Client: The target is tRNA threonylcarbamoyladenosine biosynthesis protein TsaE, from Phycisphaerae: MKETTATITFESTSPDETRRLGRVLGSVAKPGDVFALIGTLGAGKTELVKGVASGLGVADEGGVNSPTFVLVNEYDGRLHVYHVDAYRLGGTTELKAIGFEEICQSGGLVVIEWADRVGSLIPSRALWTAIEVTGDRTRRMVLTGPFDDVKRIESALSISAE

The starting minibinder is: SLEEKRKEIAKRLVEVVEKNPKLKERFEELLKEFGWSVEEFSEKVDFETLFKFFVELVAALSPNGRSSQIPSELHELFMFLASVIGEMQ

The predicted pose of the binder on its target:
């Protein structure tokens, strides 16, 4: 029996809890990982990325912002981070033009917001995080990806809950 | 066409949920919330709402923050939906 894909749900009661999930994701990230984020504008995608950067030890997480005119922001921590925002792009053709496929093979961590808009380019190894707004400050994060990655996240979430 | 692909995804989602009691139960709750029959779902659902159905169904598999395996058919359908959405760009 092949165990390839799993899911876990995280209920966030505040932006700080969204960042805590991000820190867990950053803490377990491996070279070549792809984190694919889905959610409406204002759902908390960039808050999650700030958490990821913090979990990787990026010194200035306050400078982590969704890229707008420069399609890829880069940060250095335990892993080199490529932060991509597919919103307002023309789609897969434009993402290919900036070398996204090569970026995914670079050995860093790729974090891509609005990943559903470019789903055909997202590697099958990606961890997908769907962020659903459930209230003014509350969110539901549905994480889906390789079984071992999801189990590592589950374990790390137990530790970080302190 | 995108319309044909949307309807194909909706049809396949119905087939997948019929095989899994937890998914079927949640799917029926979602249909009730929209006031839809299964037939109306296939005719009326847009890609955004279809994606919402997918997220809600996957969440139903792990309601208490515990990880759960996803039926391979549901994962394959998600990848198909993501691919089609990407083609819309």
């Amino acid at each position: 029996m092949k165990e390839t894909t799993a899911t876990i749900t995280f209920e966030s009661t505040s932006p700080d809890e969204t960042r805590r999930l991000g820190r867990v994701l950053g803490s377990v990230a491996k070279p070549g990982d792809v984190f694919a984020l889905i959610g409406t504008l204002g759902a908390g995608k960039t808050e999650l990325v700030k958490g990821v950067a913090s979990g990787l030890g990026v010194a200035d997480e306050g400078g982590v912002n969704s890229p707008t005119f420069v399609l890829v922001n880069e940060y250095d921590g335990r892993l080199h981070v490529y932060h991509v925002d597919a919103y307002r792009l023309g789609g897969t053709t434009e993402l290919k033009a900036i070398g996204f496929e090569e970026i995914c093979q670079s050995g860093g961590l790729v974090v891509i917001e609005w990943a559903d808009r470019v789903g055909s380019l997202i590697p099958s190894r990606a961890l997908w995080t769907a962020i659903e707004v459930t209230g003014d400050r509350t969110r539901r994060m549905v994480l889906t990806g390789p079984f071992d990655d999801v189990k590592r996240i589950e374990s790390a979430l137990s530790i970080s809950a302190e | 066409s995108l319309e044909e692909k949307r309807k194909e995804i909706a049809k396949r989602l119905v087939e997948v949920v019929e095989k899994n009691p937890k998914l079927k139960e949640r799917f029926e709750e979602l249909l009730k919330e929209f006031g839809w029959s299964v037939e109306e779902f296939s005719e009326k659902v847009d890609f955004e709402t279809l994606f919402k159905f997918f997220v809600e169904l996957v969440a139903a598999l792990s309601p208490n923050g515990r990880s759960s395996q996803i039926p391979s058919e549901l994962h394959e359908l998600f990848m198909f939906l993501a691919s089609v959405i990407g083609e819309m760009q």

Consultant: All structures and mutation effects here are inferred from computational predictions rather than measured.

Client: The binder's loop residue S67 rests against target I8 and hydrogen-bonds to K151 and E154. Is S67L something I'd regret ordering, binding-wise?

Consultant: Not really; predicted binding is about the same. Leucine keeps a backbone hydrogen bond to target E154 and packs against A6, F147, V150 and K151, which may offset the lost side-chain hydrogen bonds. The starting design remains the running best.

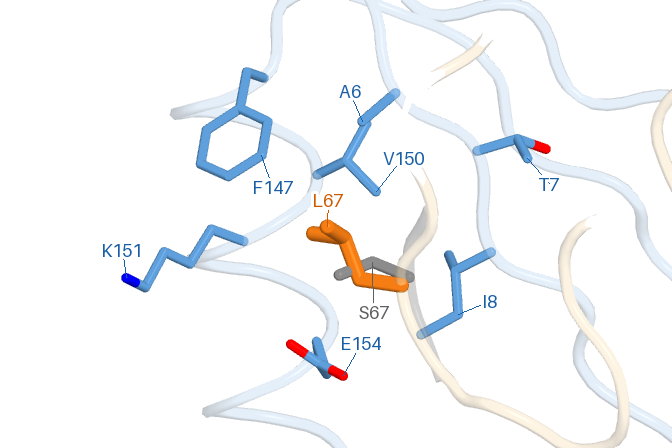
S67L near target I8, K151 and E154, with the old side chain gray, the new one orange and target residues blue. Throughout, dashed lines are the polar contacts of just the one model drawn; some don't hold up in repeat predictions, and the text doesn't count them.

Client: Binder G86, in helix 5, only grazes target D116 through G119. Before I put G86S on the order sheet, tell me: does it hurt binding?

Consultant: No, it's actually predicted to help, so G86S joins the running best. Serine packs against target V118 and hydrogen-bonds to S120. That probably turns unused space into an anchor, although binder A82 loses contact with target W128.

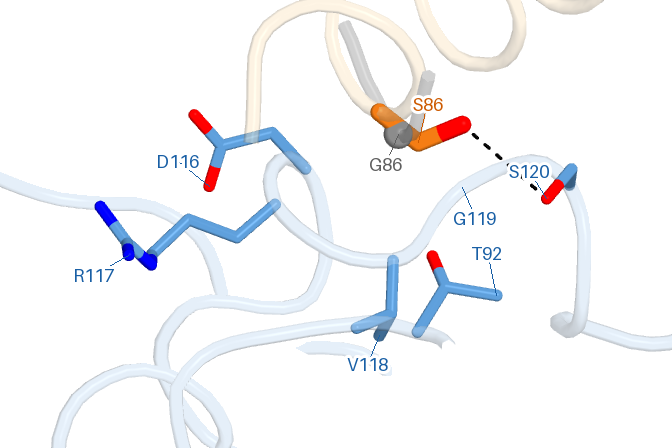
G86S beside target V118, G119 and S120.

Client: In the same helix, binder M79 lies against target W128. How is the thermodynamic favourability of binding affected by M79Q?

Consultant: It is predicted to drop sharply, so M79 stays. This design has no reliable bound arrangement from which to read contacts. A polar amide is presumably a poor substitute for methionine against tryptophan's largely nonpolar ring.

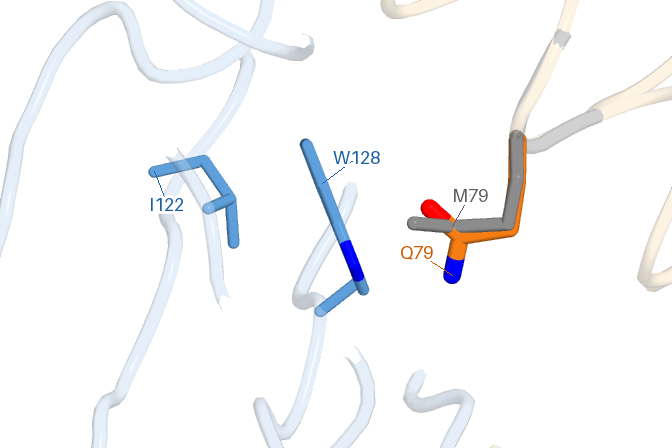
M79Q laid onto the earlier design's pose, with target I122 and W128.

Client: Binder F51, in helix 4, touches I38 on a target strand. Would I regret ordering F51S?

Consultant: Probably; modelled binding gets worse, and the running best keeps F51. Serine makes no consistent contact with the target, likely because it is too short and polar to cover the isoleucine as the ring does.

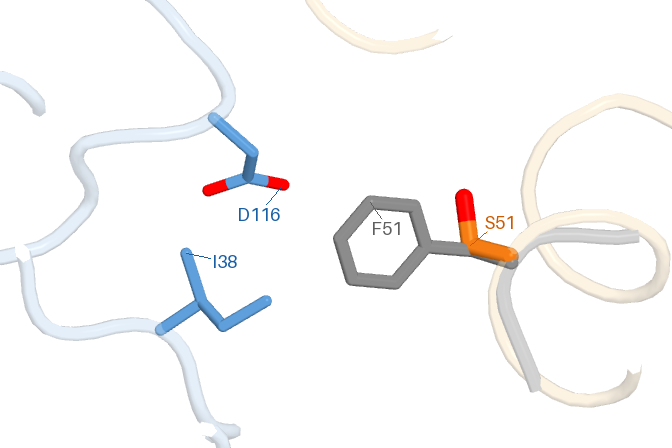
F51S with target I38 and D116.

Client: Binder F78, in helix 5, leans on target W128. Before I order F78D, does it hurt binding?

Consultant: Yes, predicted binding suffers badly, so F78 stays. The binder can no longer be placed with confidence. My inference is that aspartate removes aromatic packing and puts a charge where shedding water is costly.

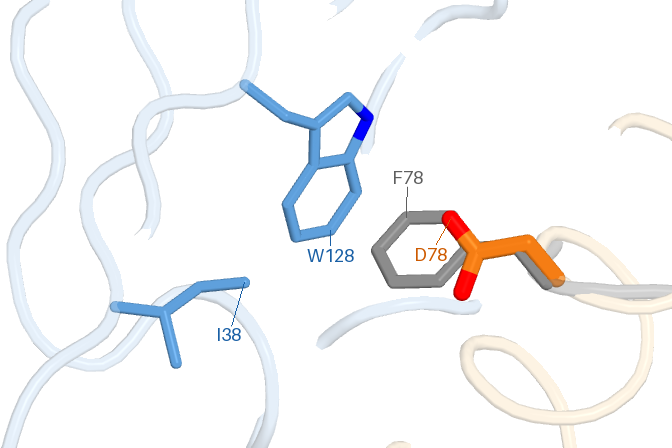
F78D laid onto the earlier design's pose, with target I38 and W128.

Client: Binder E56, in helix 4, forms a salt bridge with target R140 but sits near the negatively charged E132. How does E56D affect the favourability of binding?

Consultant: It is essentially unaffected in the prediction, and E56 is retained. The shorter aspartate loses the salt bridge while staying close to target E132, which suggests the bridge contributes little overall.

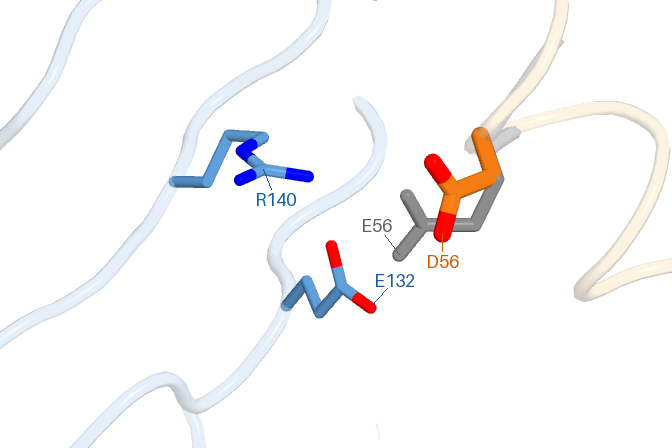
E56D with target E132 and R140.

Client: Binder S86 touches target V118 and hydrogen-bonds to S120. Is S86R a mutation I'd regret?

Consultant: Probably; computed binding gets much worse, so serine carries forward. No dependable complex emerges. Arginine is plausibly too large for a space that suits serine, and nearby target R117 may repel its charge.

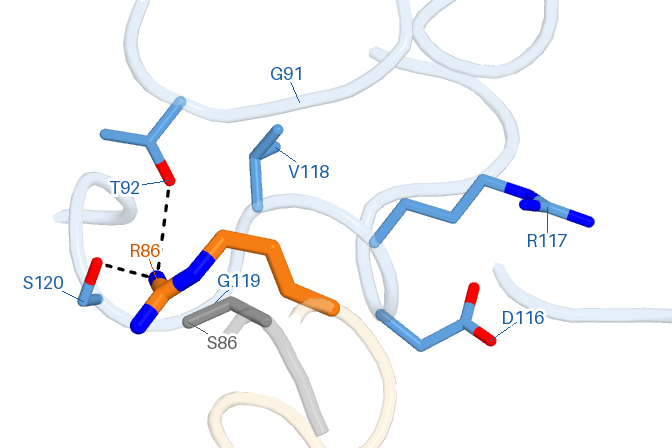
S86R among target T92, D116, R117, V118 and S120.

Client: Binder V58, in helix 4, sits against T7 and V142 on the target's strands. Before V58L goes on the sheet, does it harm binding?

Consultant: No, predicted binding improves, and V58L enters the running best alongside G86S. Leucine only brushes target T7, V142 and T144, so its own contacts don't explain the gain. Elsewhere, binder S67 picks up target I8 and binder A82 regains target W128, while binder Q69 leaves target F147. The larger side chain may subtly reseat the binder.

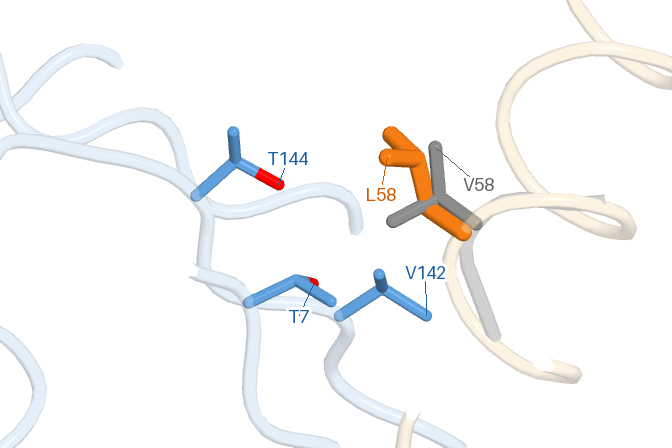
V58L with target T7, V142 and T144.

Client: Binder S83, in helix 5, now makes only glancing contact with target G119 and S120. What does S83D do to the thermodynamics of binding?

Consultant: Predicted favourability hardly moves, so S83 stays. Aspartate settles against target S120 but gains no salt bridge. The site may be exposed enough to keep the charge hydrated.

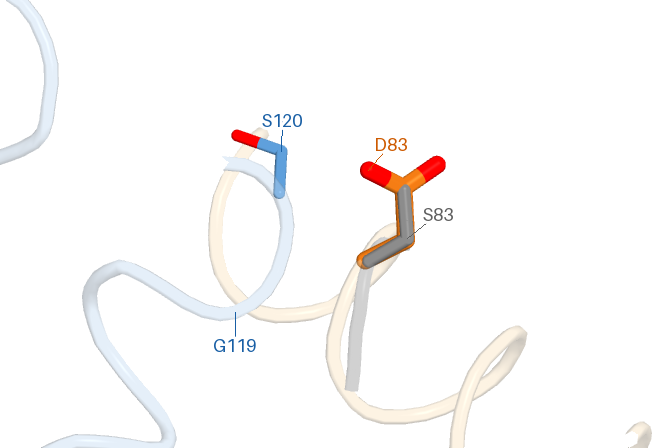
S83D beside target G119 and S120.

Client: The binder's loop residue G65 shares a backbone hydrogen bond with target T9. Would I be sorry to order G65A?

Consultant: Not really; expected binding is unchanged, and the running best keeps glycine. Alanine preserves the bond, which uses only main-chain atoms, and its methyl group seems to fit without adding anything useful.

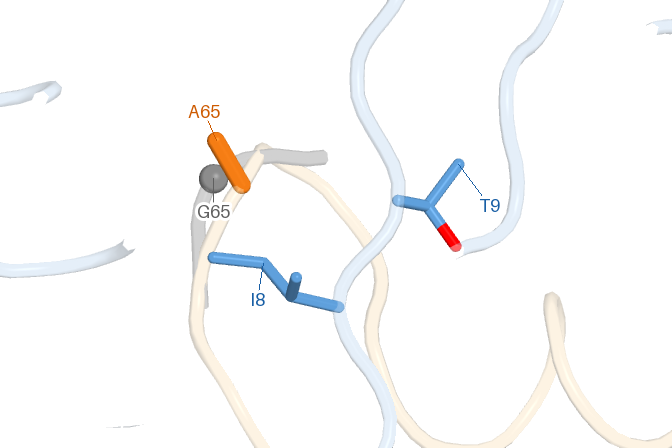
G65A alongside target I8 and T9.

Client: Binder A82, in helix 5, contacts target W128. Before I commit to A82M, does it hurt binding?

Consultant: No, it helps in the prediction, so the running best now carries G86S, V58L and A82M. Methionine has the same partner, target W128. Its longer, flexible, nonpolar side chain probably covers the ring more fully than alanine can.

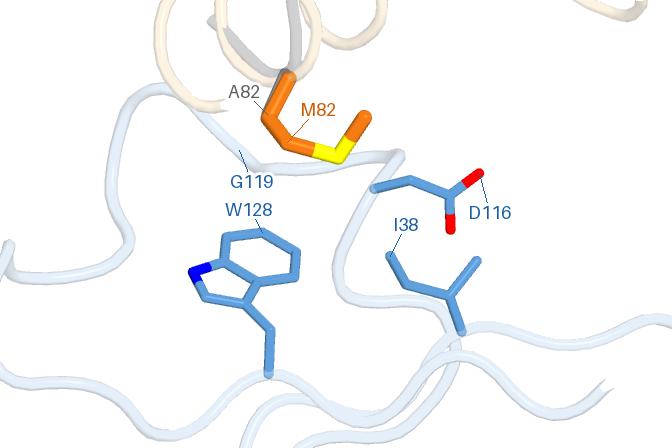
A82M with target I38, D116, G119 and W128.

Client: Back in the loop, binder S67 touches target I8 and hydrogen-bonds to E154 through backbone and side chain. How is the favourability of binding affected by S67D?

Consultant: It falls steeply in the model, so S67 stays. There is no trustworthy bound structure, but repulsion from target E154 is a reasonable guess. Since leucine is tolerated in the starting design, the added charge is a likelier cause than the missing hydroxyl.

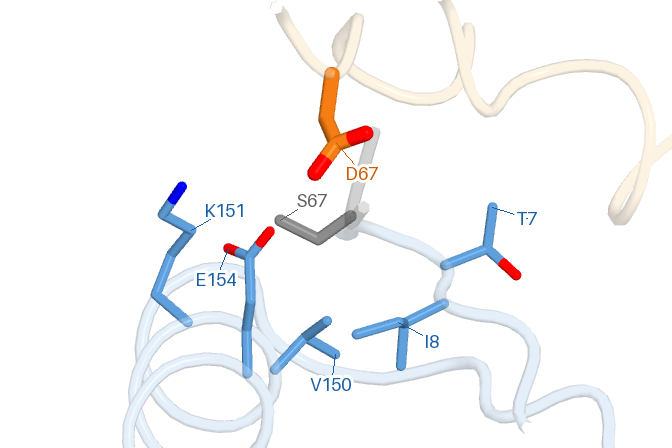
S67D laid onto the earlier design's pose, with target I8, K151 and E154.

Client: The binder's loop residue I70 pairs its backbone with target T5 and packs against T5, A6, T7 and T144. Is I70V something I'd regret ordering?

Consultant: Not really; predicted binding holds steady, and I70 is retained. Valine loses target T144 but keeps the backbone hydrogen bond and the remaining packing, so isoleucine's extra reach appears dispensable.

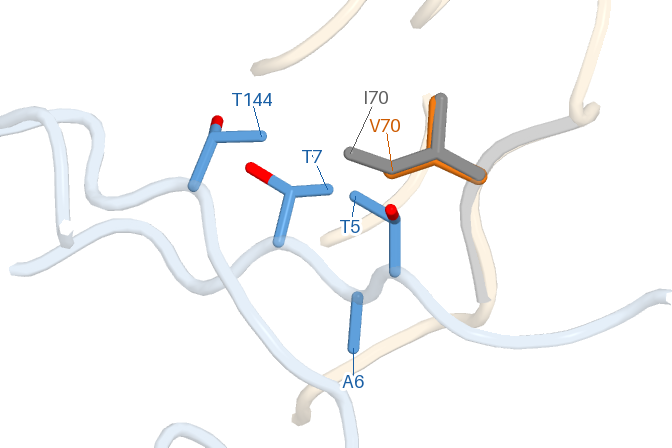
I70V with target T5, A6, T7 and T144.

Client: Binder I85, in helix 5, rests on target D116. Before I add I85M to the order, does binding suffer?

Consultant: No, it's predicted to be essentially neutral, and I85 stays. Methionine only skims target D116. Nonpolar contact with that charged residue probably offers little, so loosening it costs little.

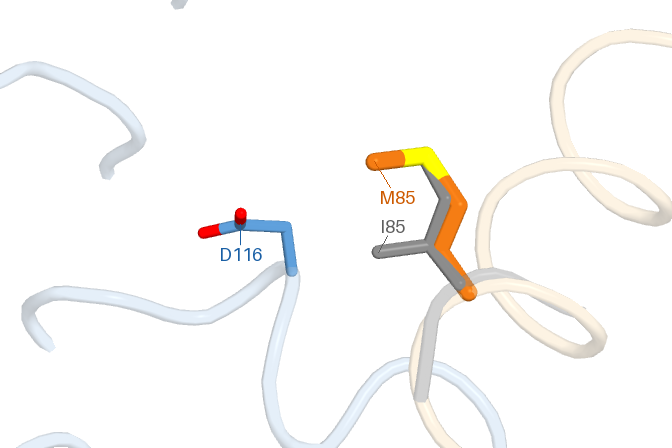
I85M beside target D116.

Client: Binder M82 lies against target W128. How does M82F change the thermodynamic favourability of binding?

Consultant: It is predicted to go down, so methionine carries forward. Phenylalanine reaches target I38 and D116 as well as W128, but binder F78, S83 and I85 lose their respective contacts with target W128, S120 and D116. The rigid ring may prop the helix away, gaining contacts at its neighbours' expense.

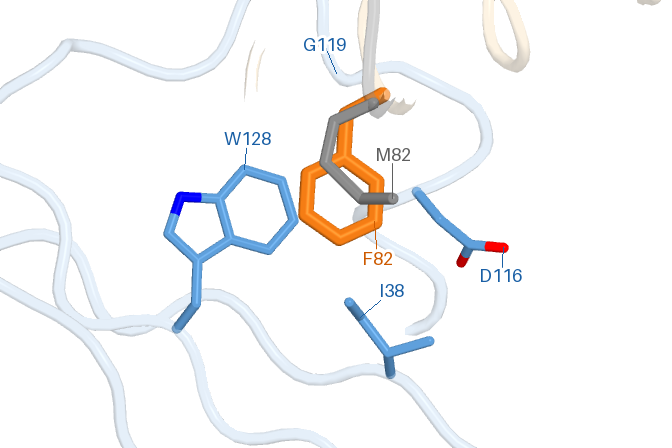
M82F with target I38, D116, G119 and W128.

Client: Binder F51 still covers target I38. Would I regret F51Y?

Consultant: Not really; computed binding is about the same, and F51 stays. Tyrosine keeps the contact with target I38. Elsewhere, binder G65 gains a backbone hydrogen bond to target T9, and binder L61 loses target T7. Given the serine result, a bulky ring seems to be what counts here, with or without a hydroxyl.

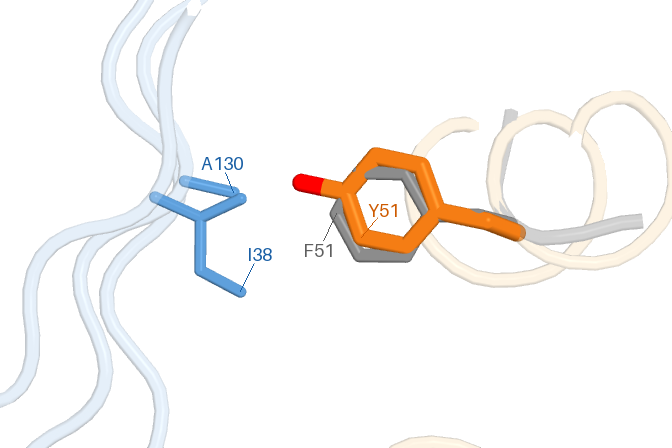
F51Y with target I38 and A130.

Client: Which design comes out best overall?

Consultant: The one combining V58L, A82M and G86S. It is predicted to bind far better than the start, with a confidently modelled interface: SLEEKRKEIAKRLVEVVEKNPKLKERFEELLKEFGWSVEEFSEKVDFETLFKFFVELLAALSPNGRSSQIPSELHELFMFLMSVISEMQ

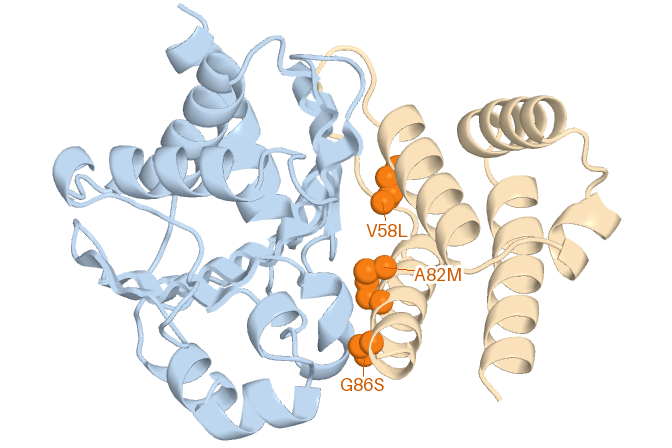
The whole final complex, with the target pale blue, the binder pale orange and the side chains from V58L, A82M and G86S as orange spheres.

Client: So what does this target want from a binder?

Consultant: The predictions favour nonpolar cover for its strands. Binder F78, M79 and M82 gather around target W128, with flexible methionine preferred at 82 over alanine or phenylalanine. An aromatic ring at binder position 51 suits target I38, and leucine beats valine at 58, perhaps indirectly. At binder position 86, they favour a small hydrogen-bonding side chain, serine, facing target S120.

The binder's loop pairs with a target strand, using the backbones of S68 and I70 against target T7 and T5. Modest side-chain changes are tolerated at binder positions 65 and 70, as well as 56, 83 and 85. Binder K52 forms a salt bridge with target E132, though no mutation tests its value.

On the binder, the predictions argue against polar or charged replacements at 78 and 79, a small polar residue at 51, a negative charge at 67, a rigid ring at 82 and a long, positively charged side chain at 86.